Client: The target is a DUF4303 domain-containing protein from Alloalcanivorax: MMADIAELQREIYEAIRAVKKQLDASLGDDPLFGFALGTDDDVRGVHHIAASESWVESNKVDYPEIGFVFTDWEQAGDDEAFAPISNRFRELMDMEYANSQDWGAARDQRFELLVRALIDCRKDGVFAATTLLDVGSTDPSEHMERLEMQAIERLNAPAMADRLAEALCLEAYRTGSS

The starting design is a 76-residue minibinder: SEFFDDVDIDVDELSDEELEEELADLALEYGEYEGIDDAEDFRDFFLDHANIYLRYAREKGIEIMMRRLHNIYRYR

Modelled complex:
């Protein structure tokens, strides 16, 4: 009864496209500055958080890094498009708990599906090359911050990834003893 | 913000244990100032994640750390 990994990745991709279409309609002439998928420390679900260019411009006077910190952006989404995916993530998690001790690998795979879906969206032109993309936990842990550091390097050009790492306090995961 | 104008905590001088205690007290005061529905739960959320937020405070300062804590708390 578990969905194929490729099918789940496609479902996430289509949810992102649907949300992006809604954002385009609501933002009108105000371009999207950044788009992030938010999750939790167990990757039990997914929601989106977005920032428009005008919103970032208005807020950066008092907080110059605001455009690079997705948890501080204007809106945590009320995003029905992700509800089926979040339900499926919780179902997978419940099964893994009941049947497996390799909880961490399964959590990390769900995180990877989010990153791959955004990569595919960028490849297909859903997001402009300049749109900042991120995937991260809104319930932070060292492990999830390491995953986010890897994700921003895969999702963004190197200069943008460097800006994100500095703003999000992720530089330690590049230069740490491990 | 006016709340942070009177905060006098040296994030670089204090030990982790001292800074955690000071920032936990500050988080309670901040929660009350901002009208967070359960300011004690807000402080406890900081404590549950203290290793992360102590690093944020040392790297970005207390106001930015507290803003991030508050925004993340709202996602709960």
């Amino acid at each position: 009864m578990m969905a194929d990994i490729a099918e789940l990745q496609r479902e996430i991709y289509e949810a992102i496209r649907a949300v992006k279409k809604q954002l385009d309609a609501s933002l009108g002439d105000d371009p999207l500055f950044g788009f992030a998928l938010g999750t939790d420390d167990d990757v039990r679900g997914v929601h989106h958080i977005a920032a428009s260019e005008s919103w970032v411009e208005s807020n950066k006077v008092d907080y110059p890094e605001i455009g690079f910190v997705f948890t501080d952006w204007e809106q945590a989404g009320d995003d029905e498009a992700f509800a089926p995916i979040s339900n499926r993530f919780r179902e997978l998690m419940d099964m893994e708990y009941a049947n497996s001790q390799d909880w961490g690998a399964a959590r990390d795979q769900r995180f990877e599906l989010l990153v791959r879906a955004l990569i595919d969206c960028r490849k297909d032109g859903v997001f402009a090359a300049t749109t900042l993309l991120d995937v991260g936990s809104t319930d932070p842990s060292e492990h999830m911050e390491r995953l986010e550091m890897q994700a921003i390097e895969r999702l963004n050009a190197p200069a943008m990834a460097d800006r994100l790492a500095e703003a999000l306090c992720l530089e330690a995961y590049r230069t740490g003893s491990s | 913000s006016e709340f942070f104008d009177d905060v006098d905590i040296d994030v670089d001088e204090l030990s982790d244990e001292e800074l955690e205690e000071e920032l936990a007290d500050l988080a309670l005061e901040y929660g009350e100032y901002e009208g967070i529905d359960d300011a004690e739960d807000f402080r406890d959320f900081f404590l549950d994640h203290a290793n992360i937020y102590l690093r944020y405070a040392r790297e970005k300062g207390i106001e930015i750390m507290m803003r991030r804590l508050h925004n993340i708390y709202r996602y709960r």

Where do they meet?

Consultant: The binder's third helix lies along target residues D139, P140, S141 and E145, reaching C169 and E65 at its far end. Its fourth helix meets target Y63, V69, T71, D72 and T138. The site mixes acidic side chains, exposed backbone and small nonpolar patches. All structures and binding effects here are computed rather than measured.

Client: What does E59A+R68Q do? Binder E59 rests against target C169, while binder R68 touches target V69 and hydrogen-bonds to Y63 and the A167 backbone.

Consultant: The variant ranks far lower than the start, with no reliable bound arrangement. Shorter, neutral glutamine may fail to reach arginine's partners, but either replacement could be responsible.

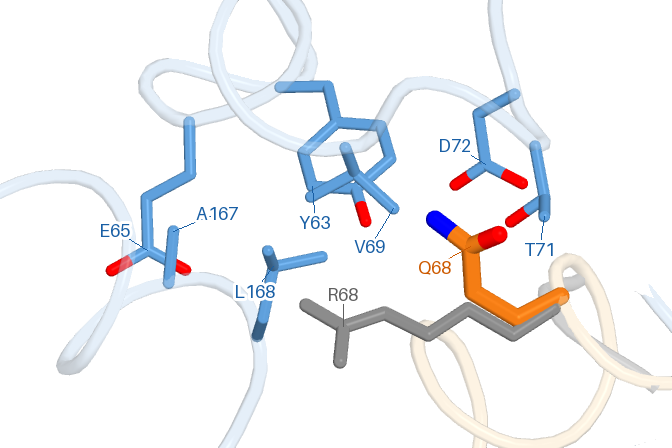
R68Q overlaid on the earlier pose near target Y63, V69 and A167, with the old side chain gray, the new one orange and target residues blue. Dashes in these pictures mark polar contacts in a single prediction; the discussion ignores those that don't recur across predictions.

Client: And I52K? That binder isoleucine sits against target P140, S141 and E145.

Consultant: It is predicted to weaken binding greatly, and the binder's placement becomes uncertain. Lysine might seem a natural partner for E145, but this spot probably needs a closely fitting nonpolar side chain against the proline.

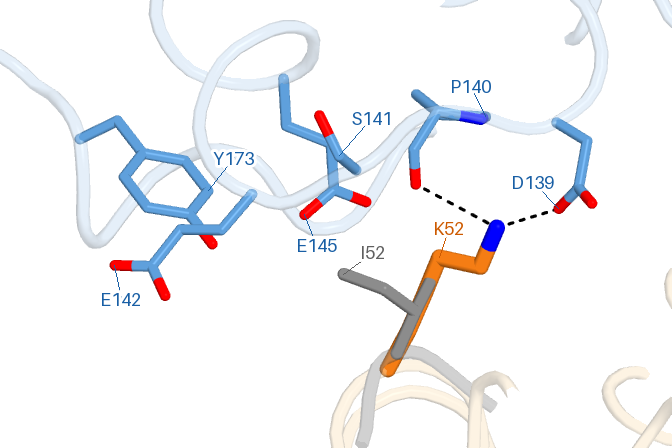
I52K beside target P140, S141 and E145.

Client: What about K60H? Binder K60 forms a salt bridge with target E65, hydrogen-bonds to the E166 backbone and touches A167 and C169.

Consultant: This is computed to be very unfavorable. No dependable complex emerges. Histidine is shorter and mostly uncharged, so it likely cannot supply lysine's positive tip.

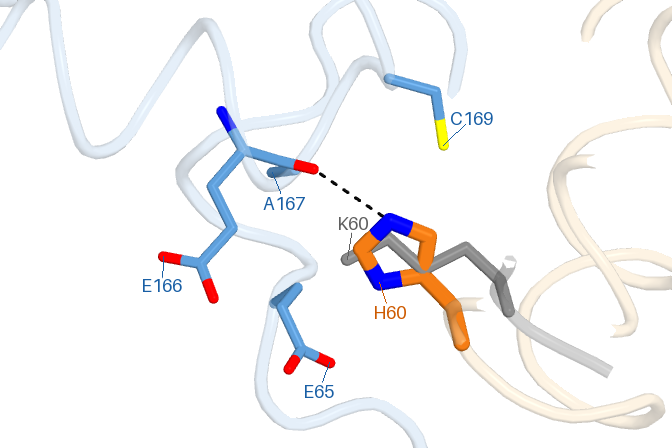
K60H among target E65, E166, A167 and C169.

Client: Binder R67, in the fourth helix, leans on target Y63. How does R67G fare?

Consultant: It is predicted to be highly damaging, leaving the binder's position unresolved. Glycine has no side chain to cover the tyrosine and may also loosen the helix.

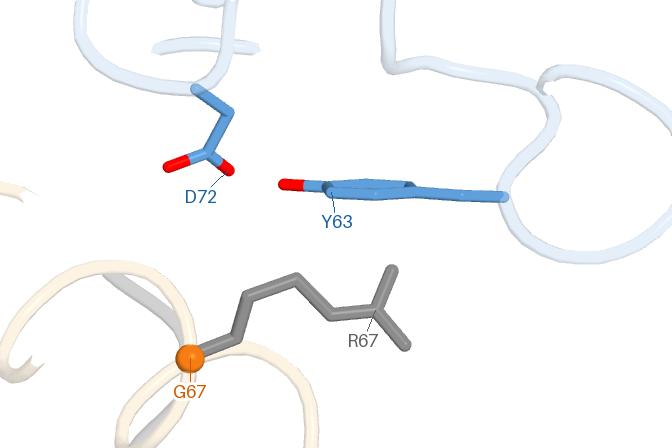
R67G superimposed on the earlier pose, near target Y63 and D72.

Client: What happens with E59Q, where the binder's glutamate touches target C169?

Consultant: That variant ranks higher and becomes the working design. Glutamine keeps the C169 contact. Elsewhere, binder H49 loses its hydrogen bond to the target's P140 backbone, and binder Y75 leaves target I49. The contacts don't explain the gain, though shedding a negative charge beside an acidic surface plausibly helps.

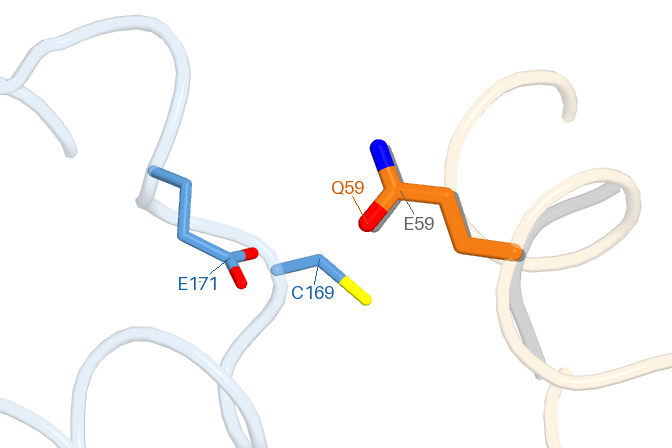
E59Q next to target C169 and E171.

Client: How about R67E, replacing the arginine against target Y63?

Consultant: It ranks far below the working design, with no trustworthy binding geometry. Glutamate suits helices better than glycine, so flexibility alone seems unlikely to explain both results. Each removes arginine's positive charge and its flat end group.

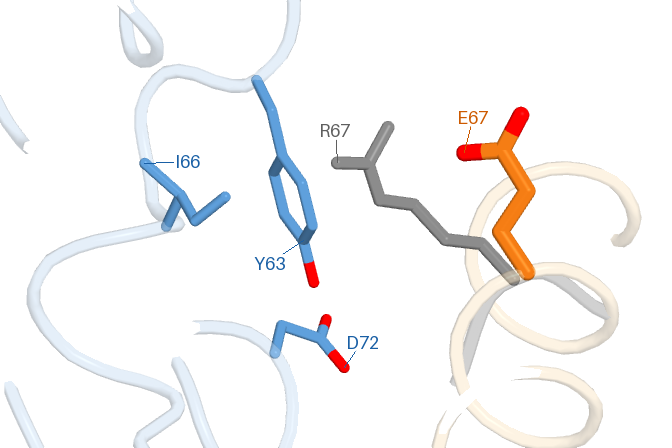
R67E laid over the earlier pose, with target Y63, I66 and D72.

Client: And I52V, at the binder's contact with target P140, S141 and E145?

Consultant: The replacement is computed to be strongly unfavorable. Valine still touches those same residues, binder H49 regains its bond to the P140 backbone, and binder Y75 shifts from target H47 to I49. None of that explains so large a drop. Perhaps isoleucine's size and shape give a close fit that neither valine nor lysine reproduces.

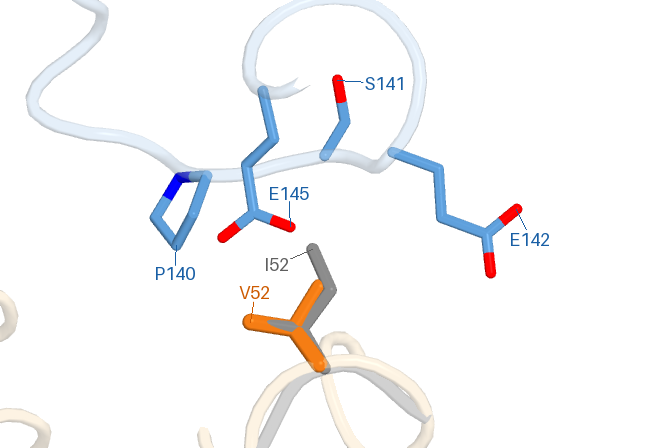
I52V against target P140, S141 and E145.

Client: What of K60Y? In the working design, this lysine pairs with target E65 and E166, bonds to the E166 backbone and lies against A167 and C169.

Consultant: Tyrosine is predicted to weaken binding sharply, and the complex cannot be modelled with confidence. Like histidine, it offers a ring where a flexible, charged chain appears to be needed.

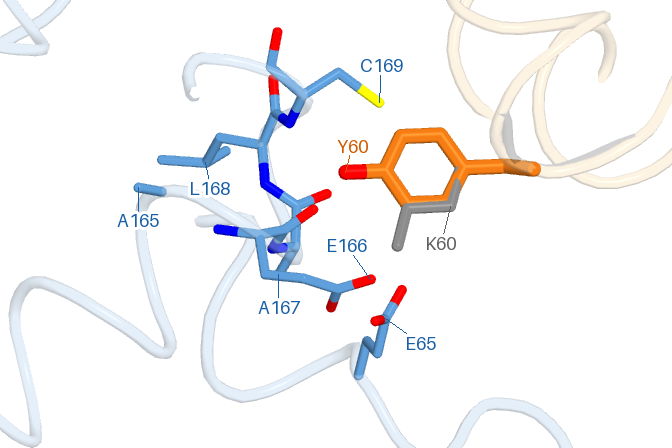
K60Y placed on the earlier pose, near target E65, E166, A167 and C169.

Client: Binder Y53 touches target P140, and binder R67 touches target Y63. What does Y53Q+R67F give?

Consultant: Together they are predicted to be severely damaging. There is no credible arrangement to inspect. Glutamine may cover the proline poorly, and phenylalanine lacks arginine's charge, but their effects cannot be separated.

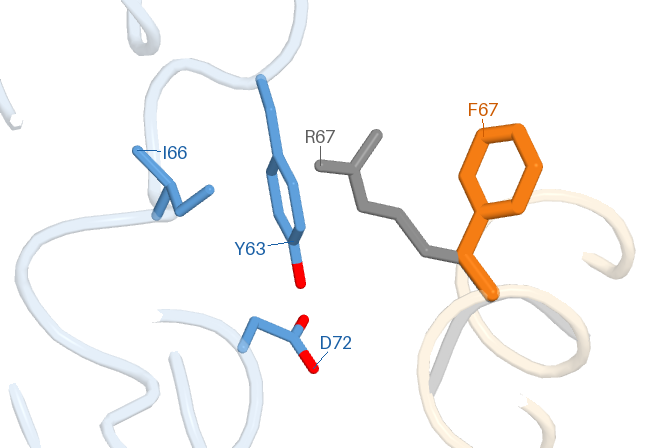
R67F overlaid on the earlier pose, beside target Y63, I66 and D72.

Client: And I72R+R74N? Binder I72 rests on target T71 and P140, while binder R74 has no consistent target contact.

Consultant: This pair is computed to be favorable, and both join E59Q in the working design. R72 keeps isoleucine's partners and adds target T138; N74 makes no lasting contact. Binder F45 and H49 now lie against target D139, H49 trades packing against target P140 for a bond to its backbone, and binder Y53 leaves that proline. Arginine's reach may help near this acidic loop, although neither replacement can be credited alone.

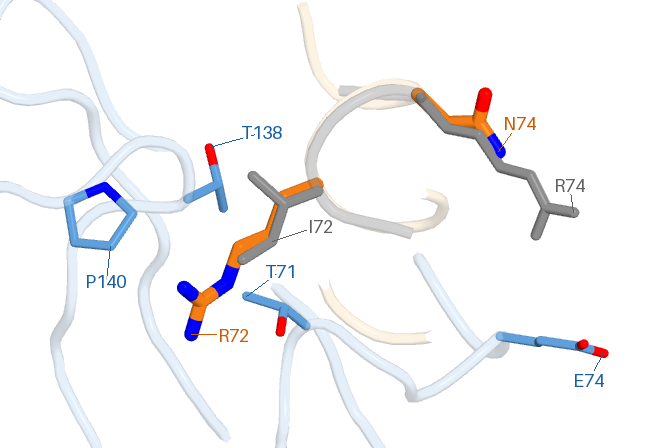
I72R+R74N with target T71, E74, T138 and P140.

Client: What about N51D+R72S? Binder N51 currently hydrogen-bonds to target E142, and binder R72 spans target T71, T138 and P140.

Consultant: The variant ranks lower, so it is set aside. D51 has no stable partner, and S72 only grazes T138 and P140. Binder H49 and Y53 settle back onto P140, but F45 and H49 stop packing against target D139, and binder R68 loses its bond to target Y63. Aspartate may be repelled by E142, and serine may be too small; either could contribute.

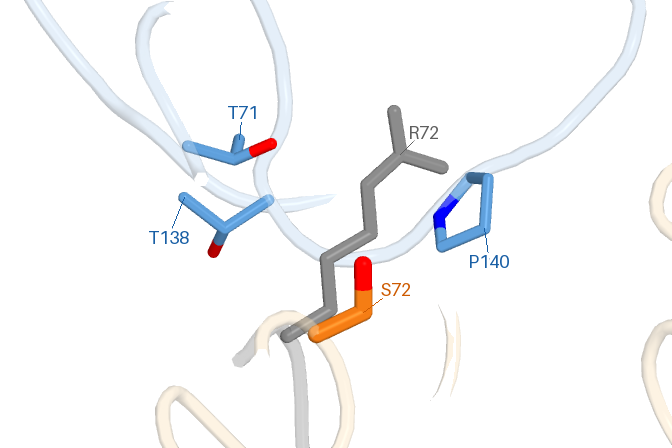
R72S near target T71, T138 and P140.

Client: How does R67Y+R72E do? The first arginine meets target Y63, the second T71, T138 and P140.

Consultant: Binding is predicted to weaken drastically, with no clear placement for the binder. Removing two positive charges and adding a negative one probably suits this acidic site poorly, though the share of each replacement is unknown.

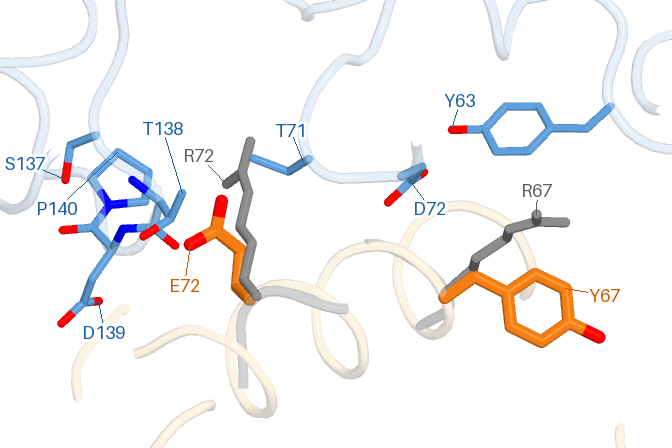
R67Y+R72E superimposed on the earlier pose, with target Y63, T71, D72, T138 and P140.

Client: And F45W, in the third helix, where phenylalanine lies against target D139?

Consultant: It is predicted to be advantageous and enters the working design. Tryptophan keeps that contact, while binder H49 stops packing against D139 but still hydrogen-bonds to it. The larger ring may cover the loop better, although no new partner appears.

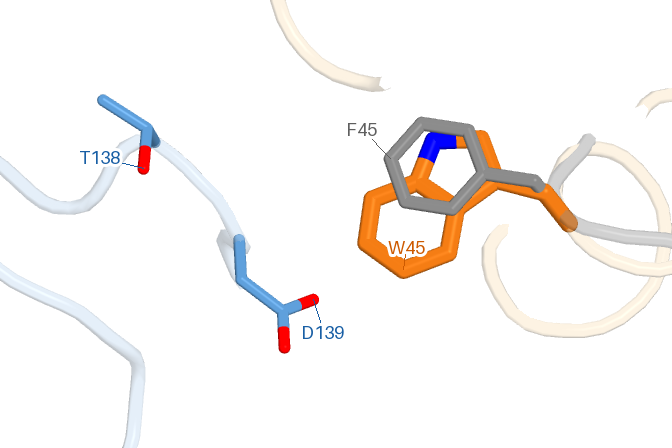
F45W beside target T138 and D139.

Client: What happens with K60A? The binder's lysine still has its salt bridge to target E65, its bond to the E166 backbone and its contacts with A167 and C169.

Consultant: Alanine is computed to be highly unfavorable, and where the binder sits is left in doubt. So small a side chain is unlikely to clash, which suggests that bulk is not the whole problem with histidine and tyrosine. All three probably suffer from losing a positive charge that can reach E65.

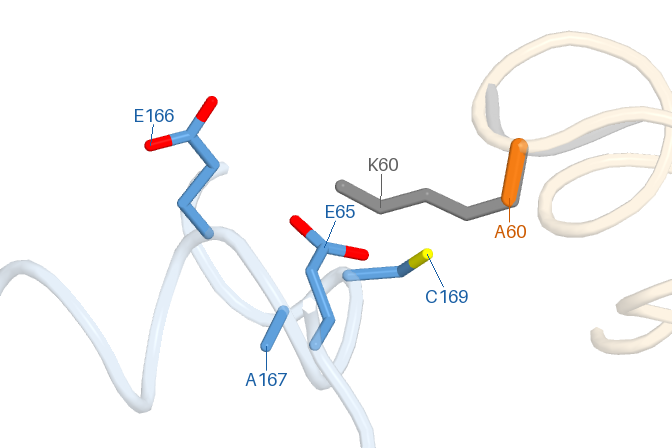
K60A laid over the earlier pose, near target E65, E166, A167 and C169.

Client: What does I64F do? Binder I64, in the fourth helix, touches target Y63.

Consultant: It ranks much lower than the working design and yields no convincing complex. Phenylalanine is nonpolar too, but its rigid ring may crowd the space beside the tyrosine.

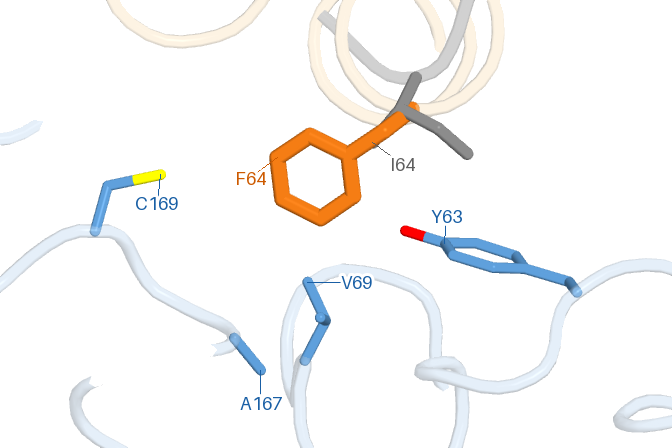
I64F among target Y63, V69, A167 and C169.

Client: Which design comes out best overall?

Consultant: The one carrying F45W+E59Q+I72R+R74N, which ranks far higher than the start and has a confidently predicted interface: SEFFDDVDIDVDELSDEELEEELADLALEYGEYEGIDDAEDFRDWFLDHANIYLRYARQKGIEIMMRRLHNRYNYR

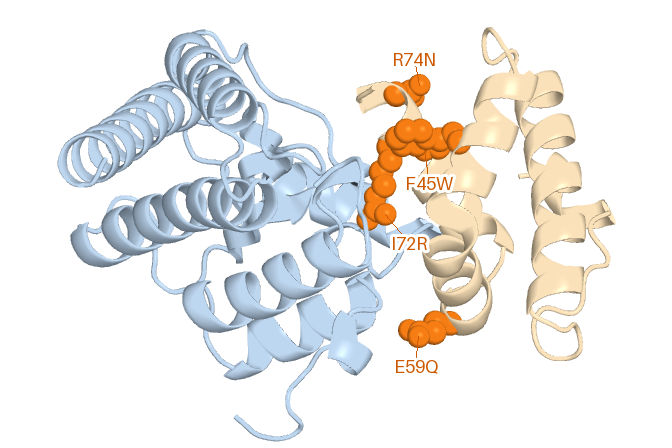
The whole final complex, with the target pale blue, the binder pale orange and the side chains that differ from the start as orange spheres.

Client: So what does this target want from a binder?

Consultant: The predictions favor long, positive side chains across this acidic site, with closely fitted nonpolar ones between them. Binder K60 reaches target E65 and the E166 backbone, binder R67 and R68 engage target Y63, and binder R72 spans target T71, T138 and P140. The case is strongest for K60 and R67, since positions 68 and 72 change only alongside other replacements. Isoleucine is favored at binder position 52, against target P140, and at 64, beside target Y63. Tryptophan is preferred at binder position 45, over target D139, and neutral glutamine at 59, against target C169. Binder H49, R55, Y56, N71 and Y75 complete the interface, but their importance is untested.

The predictions argue against removing the positive charge at binder position 60 or 67, putting a smaller or charged residue at 52, or fitting a bulky ring at 64. They also disfavor adding acidic side chains facing this surface, most clearly at 67.